A binder at this site must reconcile different kinds of chemistry. The target, an antibiotic biosynthesis monooxygenase from the Terrabacteria group, presents helices on which acidic, basic and greasy side chains lie close together, beside a strand whose backbone offers hydrogen bonds. The binder is a nanobody of 124 residues, numbered sequentially rather than by an antibody scheme. All structures here are computed, and every verdict on binding comes from prediction rather than measurement.

Target sequence: MGYVLAVEWTAKAGQGDRIAEIQREFAPLARQEPGCRKFFVSRSGDDPDVFFLYEEYDDEAAFDAHLETPHFDRLIRGAALDLLAGSQKAIYEPLD

Starting nanobody: QVQLVESGGGLVQAGGSLRLSCAASRRINLFNYMAWFRQAPGKEREFVAKIDFIAGTTTYGDSVKGRFTISRDKGKNTVYLQMDSLKPEDTAVYYCAASNNLNEDIDEDDIQYWGQGTQVTVSS

Backbone model:
């Protein structure tokens, strides 16, 4: 009944502040998407270049739509991806 | 459970063309990228092509650049490899692969899902 992503971003060394700025702009836009239930970004307390993202969508199609938004193109494809050393994601089902 | 199923392999004469398909059991936008690898008898598996769904880019191995094209079918769970100007040295088992990792280098260790492979044989 829902579609959850747990995502870890690792910024290139020293780029964490720029990633944080991008995500502060991106996250409110993501949360306004009709199919986005939750979008939270947290920065690691142990490593300032590491971030955790919790994303929840109505279904897989809502996640596909998220990837097609103008703000995804501008902020993620056009900015954040160049600053990342890596990322990993895992898919979950909400239990509630 | 993610499953990847290749099809379209076969026997073709040198200079010919084949189109491979890889059907995923899930929407392909769930992956960060999909890729094709190949392995000839007695050789190590080598990278052929990558389509990156997050960045929206494609990448090719040097030996196939300009001859092979990786693409996706919009609205479906399928990735294709169009292989043109085939040579006998392209003979191999071709594997579809998918990953949720985002790395600049193509590494088999980043691959989380592999297909069973499909044989391509190019005769002279």
């Amino acid at each position: 009944m829902g579609y959850v992503l747990a995502v870890e971003w690792t910024a290139k060394a020293g780029q964490g502040d720029r990633i944080a700025e991008i995500q502060r702009e991106f996250a409110p836009l993501a949360r306004q998407e009709p199919g986005c239930r939750k979008f939270f970004v947290s920065r690691s307390g142990d490593d300032p270049d590491v971030f955790f993202l919790y994303e929840e969508y109505d279904d897989e199609a809502a996640f596909d739509a998220h990837l097609e938004t103008p703000h995804f193109d501008r902020l993620i494809r056009g900015a954040a991806l160049d600053l990342l050393a890596g990322s990993q994601k895992a898919i979950y089902e909400p239990l509630d | 459970q993610v499953q990847l199923v290749e099809s379209g392999g076969g026997l073709v004469q040198a200079g010919g063309s084949l189109r491979l398909s890889c059907a995923a059991s899930r929407r392909i936008n769930l992956f960060n990228y999909m890729a094709w690898f190949r392995q000839a008898p007695g050789k190590e598996r080598e990278f052929v092509a990558k389509i990156d769904f997050i960045a929206g880019t494609t990448t090719y191995g040097d030996s196939v650049k300009g001859r092979f094209t990786i693409s996706r079918d919009k609205g479906k769970n399928t990735v294709y490899l169009q292989m043109d100007s085939l040579k006998p040295e392209d003979t191999a088992v071709y594997y579809c692969a998918a990953s949720n990792n985002l790395n600049e280098d193509i590494d088999e260790d980043d691959i989380q899902y592999w297909g069973q492979g499909t044989q391509v044989t190019v005769s002279s």

At the outset, the binder's CDR1 loop meets the target's E60, D64 and K89, CDR2 meets R77 and L81, and CDR3 runs along S87 and K89 and reaches K12. Each variant is built on the incumbent, the best design so far, and compared with it.

The first variant swaps F to W at position 31, in CDR1. Once it is adopted, the binder is predicted to hold the target far more loosely. F31 only grazes the target's K89, and with tryptophan no reliable pose emerges. The larger ring may not fit, though there are no contacts to confirm this. F31 stays.

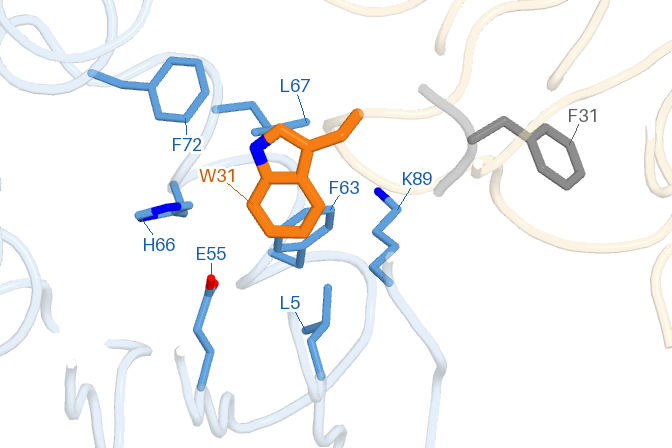
F to W at position 31, laid onto the earlier pose near target F63, L67, F72 and K89, with the old side chain gray, the new one orange and target residues blue. Only one of the repeated predictions is pictured each time, with dashes for its possible hydrogen bonds; some don't hold up in repeat predictions, and the text doesn't count them.

With N to S at position 32, also in CDR1, predicted binding improves. The asparagine hydrogen-bonds to the target's K89, which the shorter serine scarcely reaches, while the binder's N101 gains packing on target Q88. A smaller residue may let CDR3 settle against the strand, repaying the lost bond. This variant becomes the incumbent.

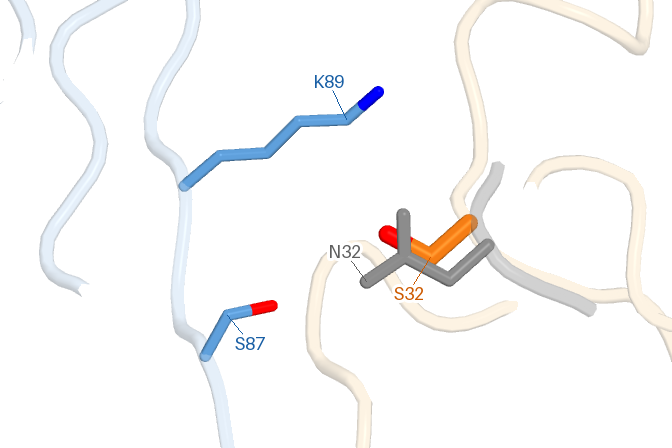
N to S at position 32, with target S87 and K89.

With I to E at position 54, in CDR2, the binder is expected to bind far less tightly. Both residues make a backbone hydrogen bond to the target's R77, but glutamate trades packing on L81 for a salt bridge with K89. The binder's R26 also loses its bridge to target E60. An ion pair seems poor compensation for putting a charge against a greasy patch, and I54 is retained.

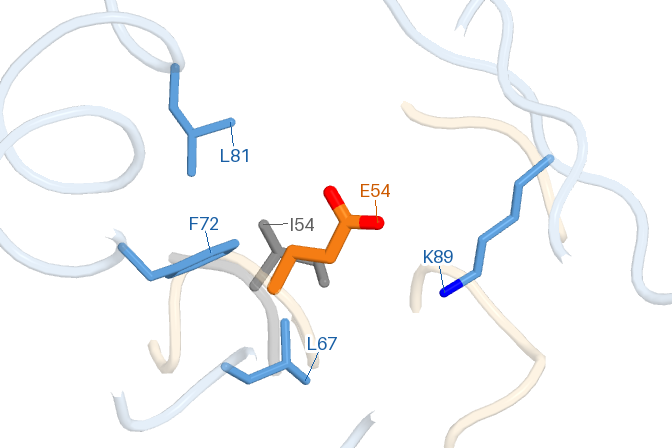
I to E at position 54, with target L67, F72, L81 and K89.

A variant combining A to R at position 55 and G to R at position 56, both in CDR2, is predicted to bind more strongly. The small originals hardly touch the target. R55 still only brushes target L81, but R56 forms salt bridges with E68 and D73 and packs on R77 despite their like charges. The binder's I54 gains target L67 as its N29 loses it, and its K74 pairs with target E68. Charge complementarity is a plausible cause, though neither swap can be credited alone. Both are carried forward.

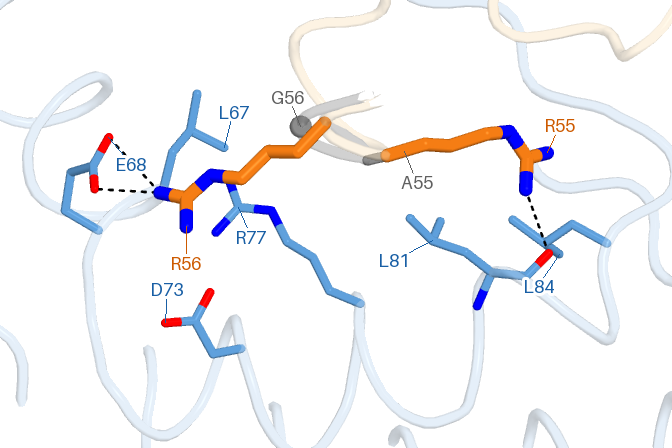
A to R at position 55 and G to R at position 56, with target E68, D73, R77 and L81.

Swapping E to S at position 104, in CDR3, is expected to render the binder less potent than the incumbent. The glutamate's salt bridge with target K12 disappears, and serine finds no lasting partner. The binder's L102 gains contacts with target W9 and S87, but R26, R27 and I54 lose theirs with target E60, A61 and L81, respectively. Removing the charge may shift the whole pose, and the swap is dropped.

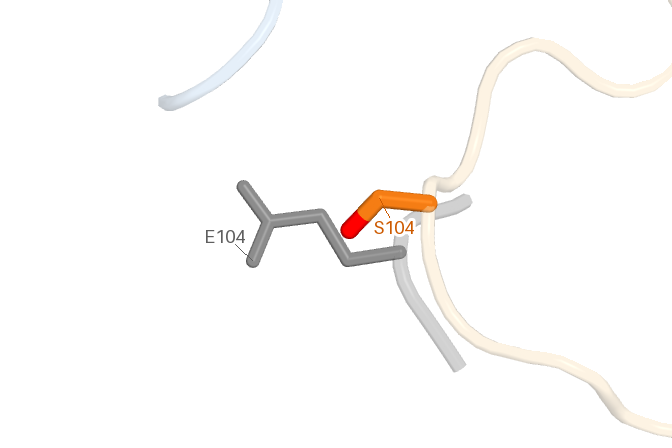
E to S at position 104, with the old binder laid onto the new pose and no target residue near enough to draw.

When the binder takes F to D at position 31, its modelled grip on the target weakens. Aspartate, like phenylalanine, only skims target K89 and forms no salt bridge. CDR3 gains hydrogen bonds to the strand, but the binder's R26, R27 and I54 again lose contacts. Since both a larger ring and a small acid fare poorly, F31 may serve to shape its loop, and it stays.

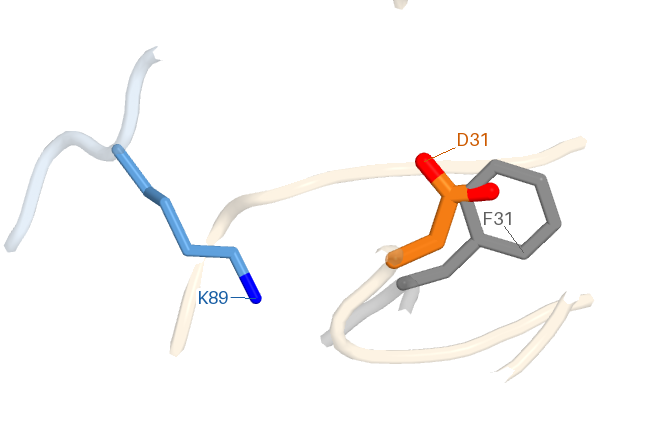
F to D at position 31, with target K89.

Once R to H at position 27 is introduced in CDR1, the modelled binder holds the target more loosely. Arginine packs on target E60 and A61 and bridges to D64, whereas histidine keeps only the packing on E60. Shorter and mostly uncharged, it appears ill suited to this acidic helix. The incumbent stands.

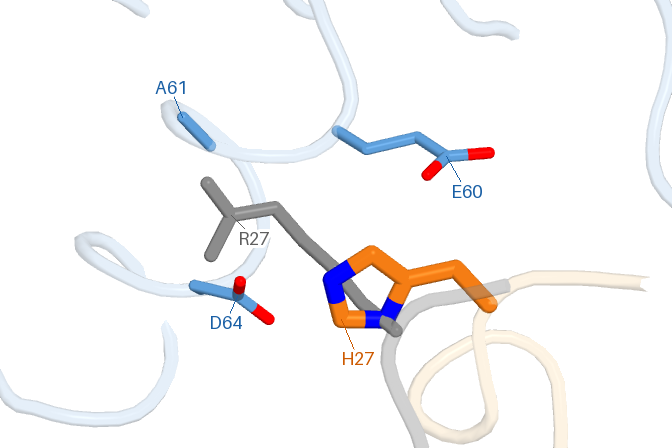
R to H at position 27, with target E60, A61 and D64.

With E to D at position 104, predicted binding holds at about the same level. Aspartate loses the bridge to target K12 and, like serine, has no steady contact. The negative charge may therefore matter more than that particular ion pair. With nothing gained, E104 remains.

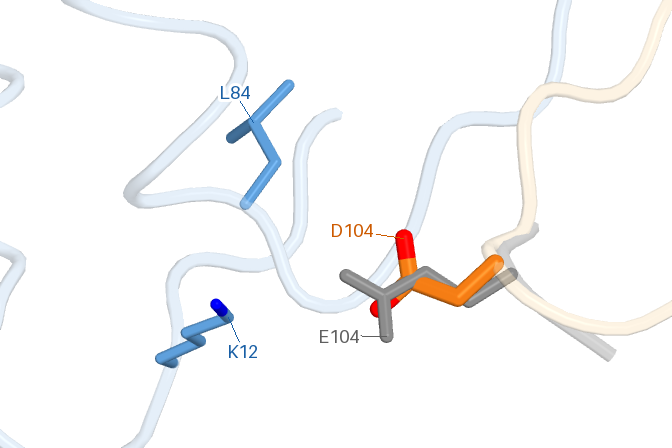
E to D at position 104, with target K12 and L84.

With E to R at position 104, the binder is expected to bind less tightly. Arginine exchanges target K12 for a salt bridge with D82. However, the binder's I54 leaves target L81, R26 leaves E60, and L102 loses its backbone-to-backbone bond with S87, although another hydrogen bond to that residue appears. The new pair may pull the binder out of register, and only acids have preserved predicted binding here. The swap is discarded.

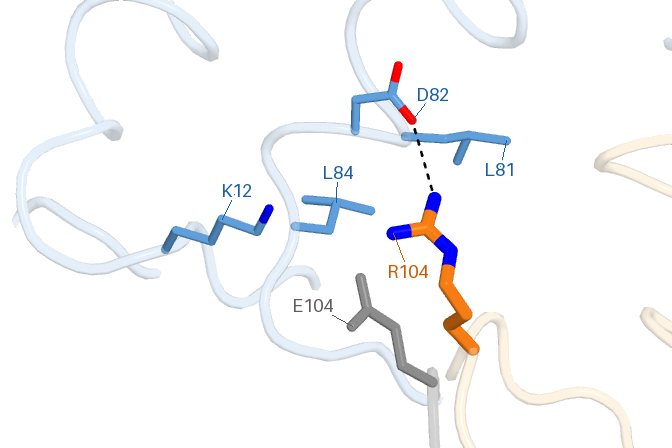
E to R at position 104, with target K12, L81 and D82.

The variant with R to W at position 55 is predicted to bind far less strongly. Tryptophan packs on target L81, which arginine only brushes, so the contacts do not explain the drop. Losing a flexible positive side chain near the target's D82 is one possibility. R55 is kept.

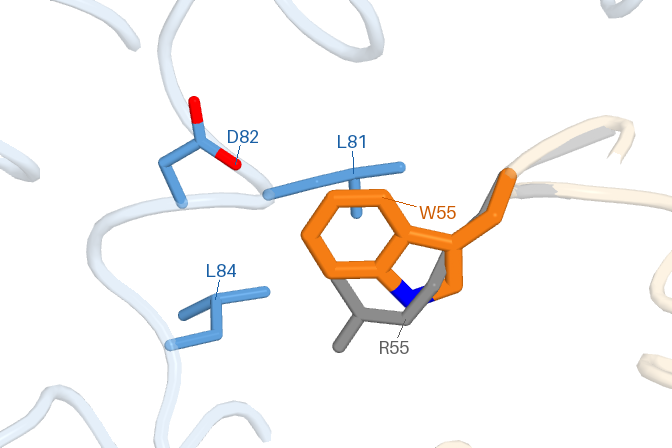
R to W at position 55, with target L81, D82 and L84.

Together, L to I at position 30, in CDR1, and R to K at position 55 are expected to leave the binder about as potent as the incumbent. Isoleucine keeps leucine's packing on target Y3 and E60 and its backbone bond to K89, but loses F63. Lysine grazes target L81 as arginine does, and the binder's N29 regains target L67. Each swap conserves chemical character, which may be why the pair is tolerated. Neither is adopted.

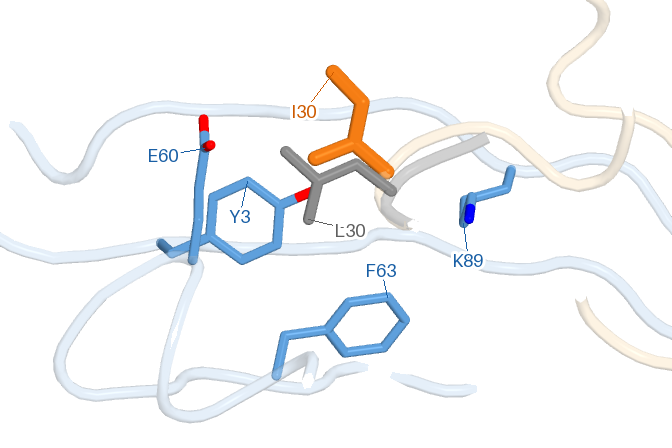
L to I at position 30, with target Y3, E60, F63 and K89.

When F to E at position 31 is applied with N to S at position 100, in CDR3, computed binding weakens. E31 remains at the fringe of target K89, while S100 keeps the packing on K89 and adds a backbone bond to S87. The binder's R26 and L30 lose target E60, and R27 loses A61. This echoes the earlier acid at position 31, but the blame cannot be apportioned. Both swaps are dropped.

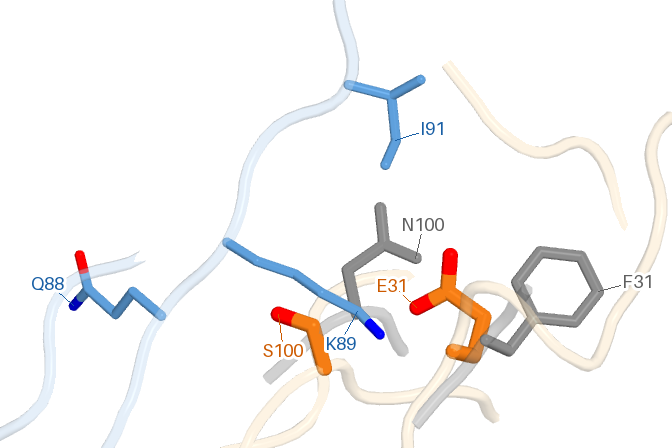
F to E at position 31 and N to S at position 100, with target Q88, K89 and I91.

Once N to G at position 29 is made in CDR1, the binder is predicted to bind more loosely. Asparagine packs against target D64 and hydrogen-bonds to it, while glycine merely approaches Y3 and F63. The binder's K74 also loses its bridge to target E68. Removing the side chain likely costs an anchor and slackens the loop, so N29 stays.

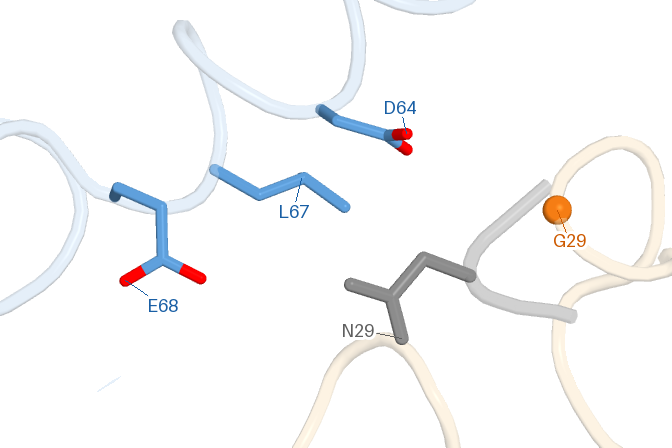
N to G at position 29, with target D64, L67 and E68.

With L to V at position 102, in CDR3, computed binding worsens. Valine packs on target L81 but gives up leucine's backbone-to-backbone bond with S87. A short side chain branched close to the backbone may be unable to satisfy helix and strand at once. The incumbent is unchanged.

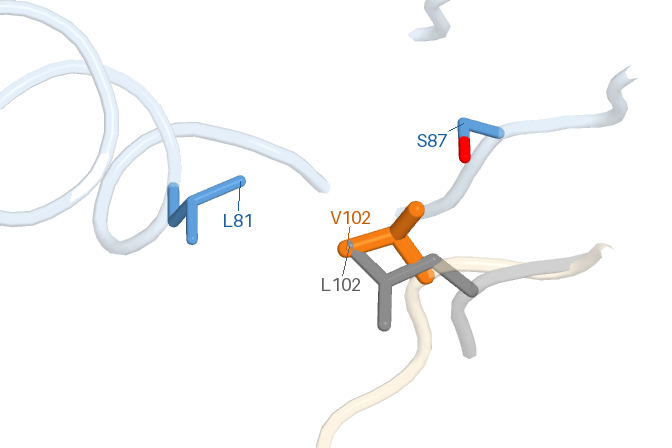
L to V at position 102, with target L81 and S87.

With L to W at position 102, the binder is expected to bind more tightly. Tryptophan preserves the backbone bond with target S87 and also packs on L81 and G86. Its broad ring plausibly covers the space that glycine, lacking a side chain, leaves open. The binder's R55 now bridges to target D82, although E104 nears that same acid and I54 loses target L67. This variant becomes the incumbent.

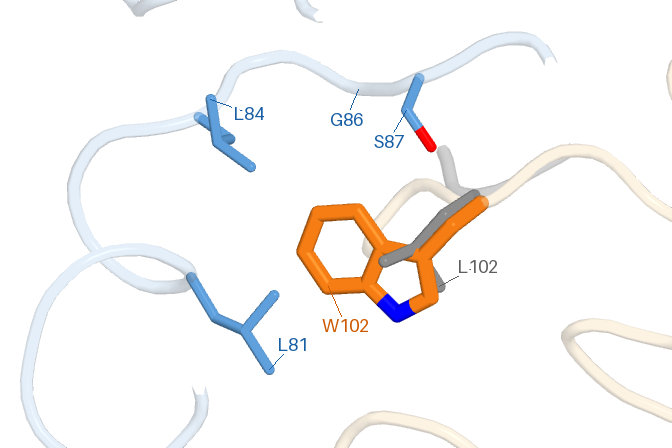
L to W at position 102, with target L81, G86 and S87.

The variant with L to Y at position 30 is predicted to bind more strongly. Tyrosine keeps the backbone bond to target K89 and moves its packing from Y3 and E60 to I91. The binder's N29 gains packing on target F63 and L67 and a backbone bond to K89, and E104 no longer crowds target D82. The binder's R27 and K74 lose target A61 and E68, but the ring seems to seat CDR1 better between strand and helix. The swap is kept.

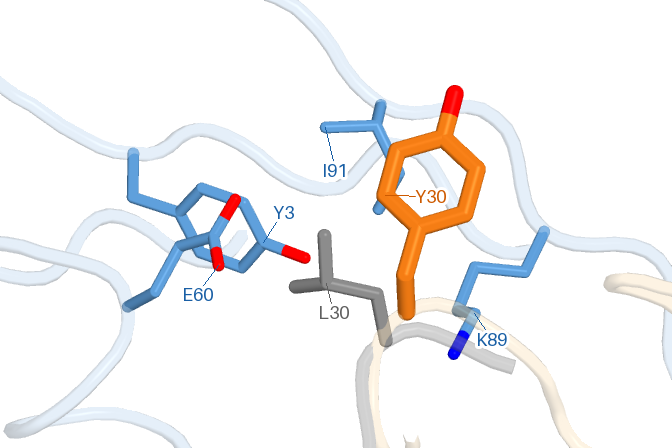
L to Y at position 30, with target Y3, E60, K89 and I91.

This last incumbent is the best design overall, carrying Y30, S32, R55, R56 and W102. Its modelled interface is confident, and it is predicted to bind far better than the starting nanobody.

Final nanobody: QVQLVESGGGLVQAGGSLRLSCAASRRINYFSYMAWFRQAPGKEREFVAKIDFIRRTTTYGDSVKGRFTISRDKGKNTVYLQMDSLKPEDTAVYYCAASNNWNEDIDEDDIQYWGQGTQVTVSS

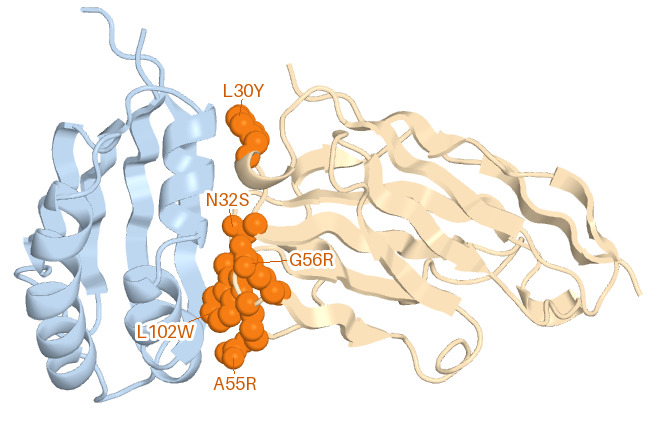
The final complex, with the target pale blue, the binder pale orange and side chains that differ from the start as orange spheres.

The predictions favor positive side chains facing the target's acids: binder R27 at E60 and D64, R56 at E68, and R55 at D82. They favor nonpolar cover for the target's L81 from binder I54 and W102, and an aromatic ring at position 30 against target I91. The target's strand wants hydrogen bonds involving binder positions 29, 30, 101 and 102, with asparagine at 29 also anchoring target D64. Despite little direct contact, the preferred binder has phenylalanine at 31, serine at 32 and an acid at 104.

The predictions disfavor tryptophan at binder positions 31 and 55, acids at 31 and 54, shorter side chains at 27, 29 and 102, and serine or arginine at 104. They also warn against gaining a salt bridge at the cost of nonpolar packing or backbone pairing.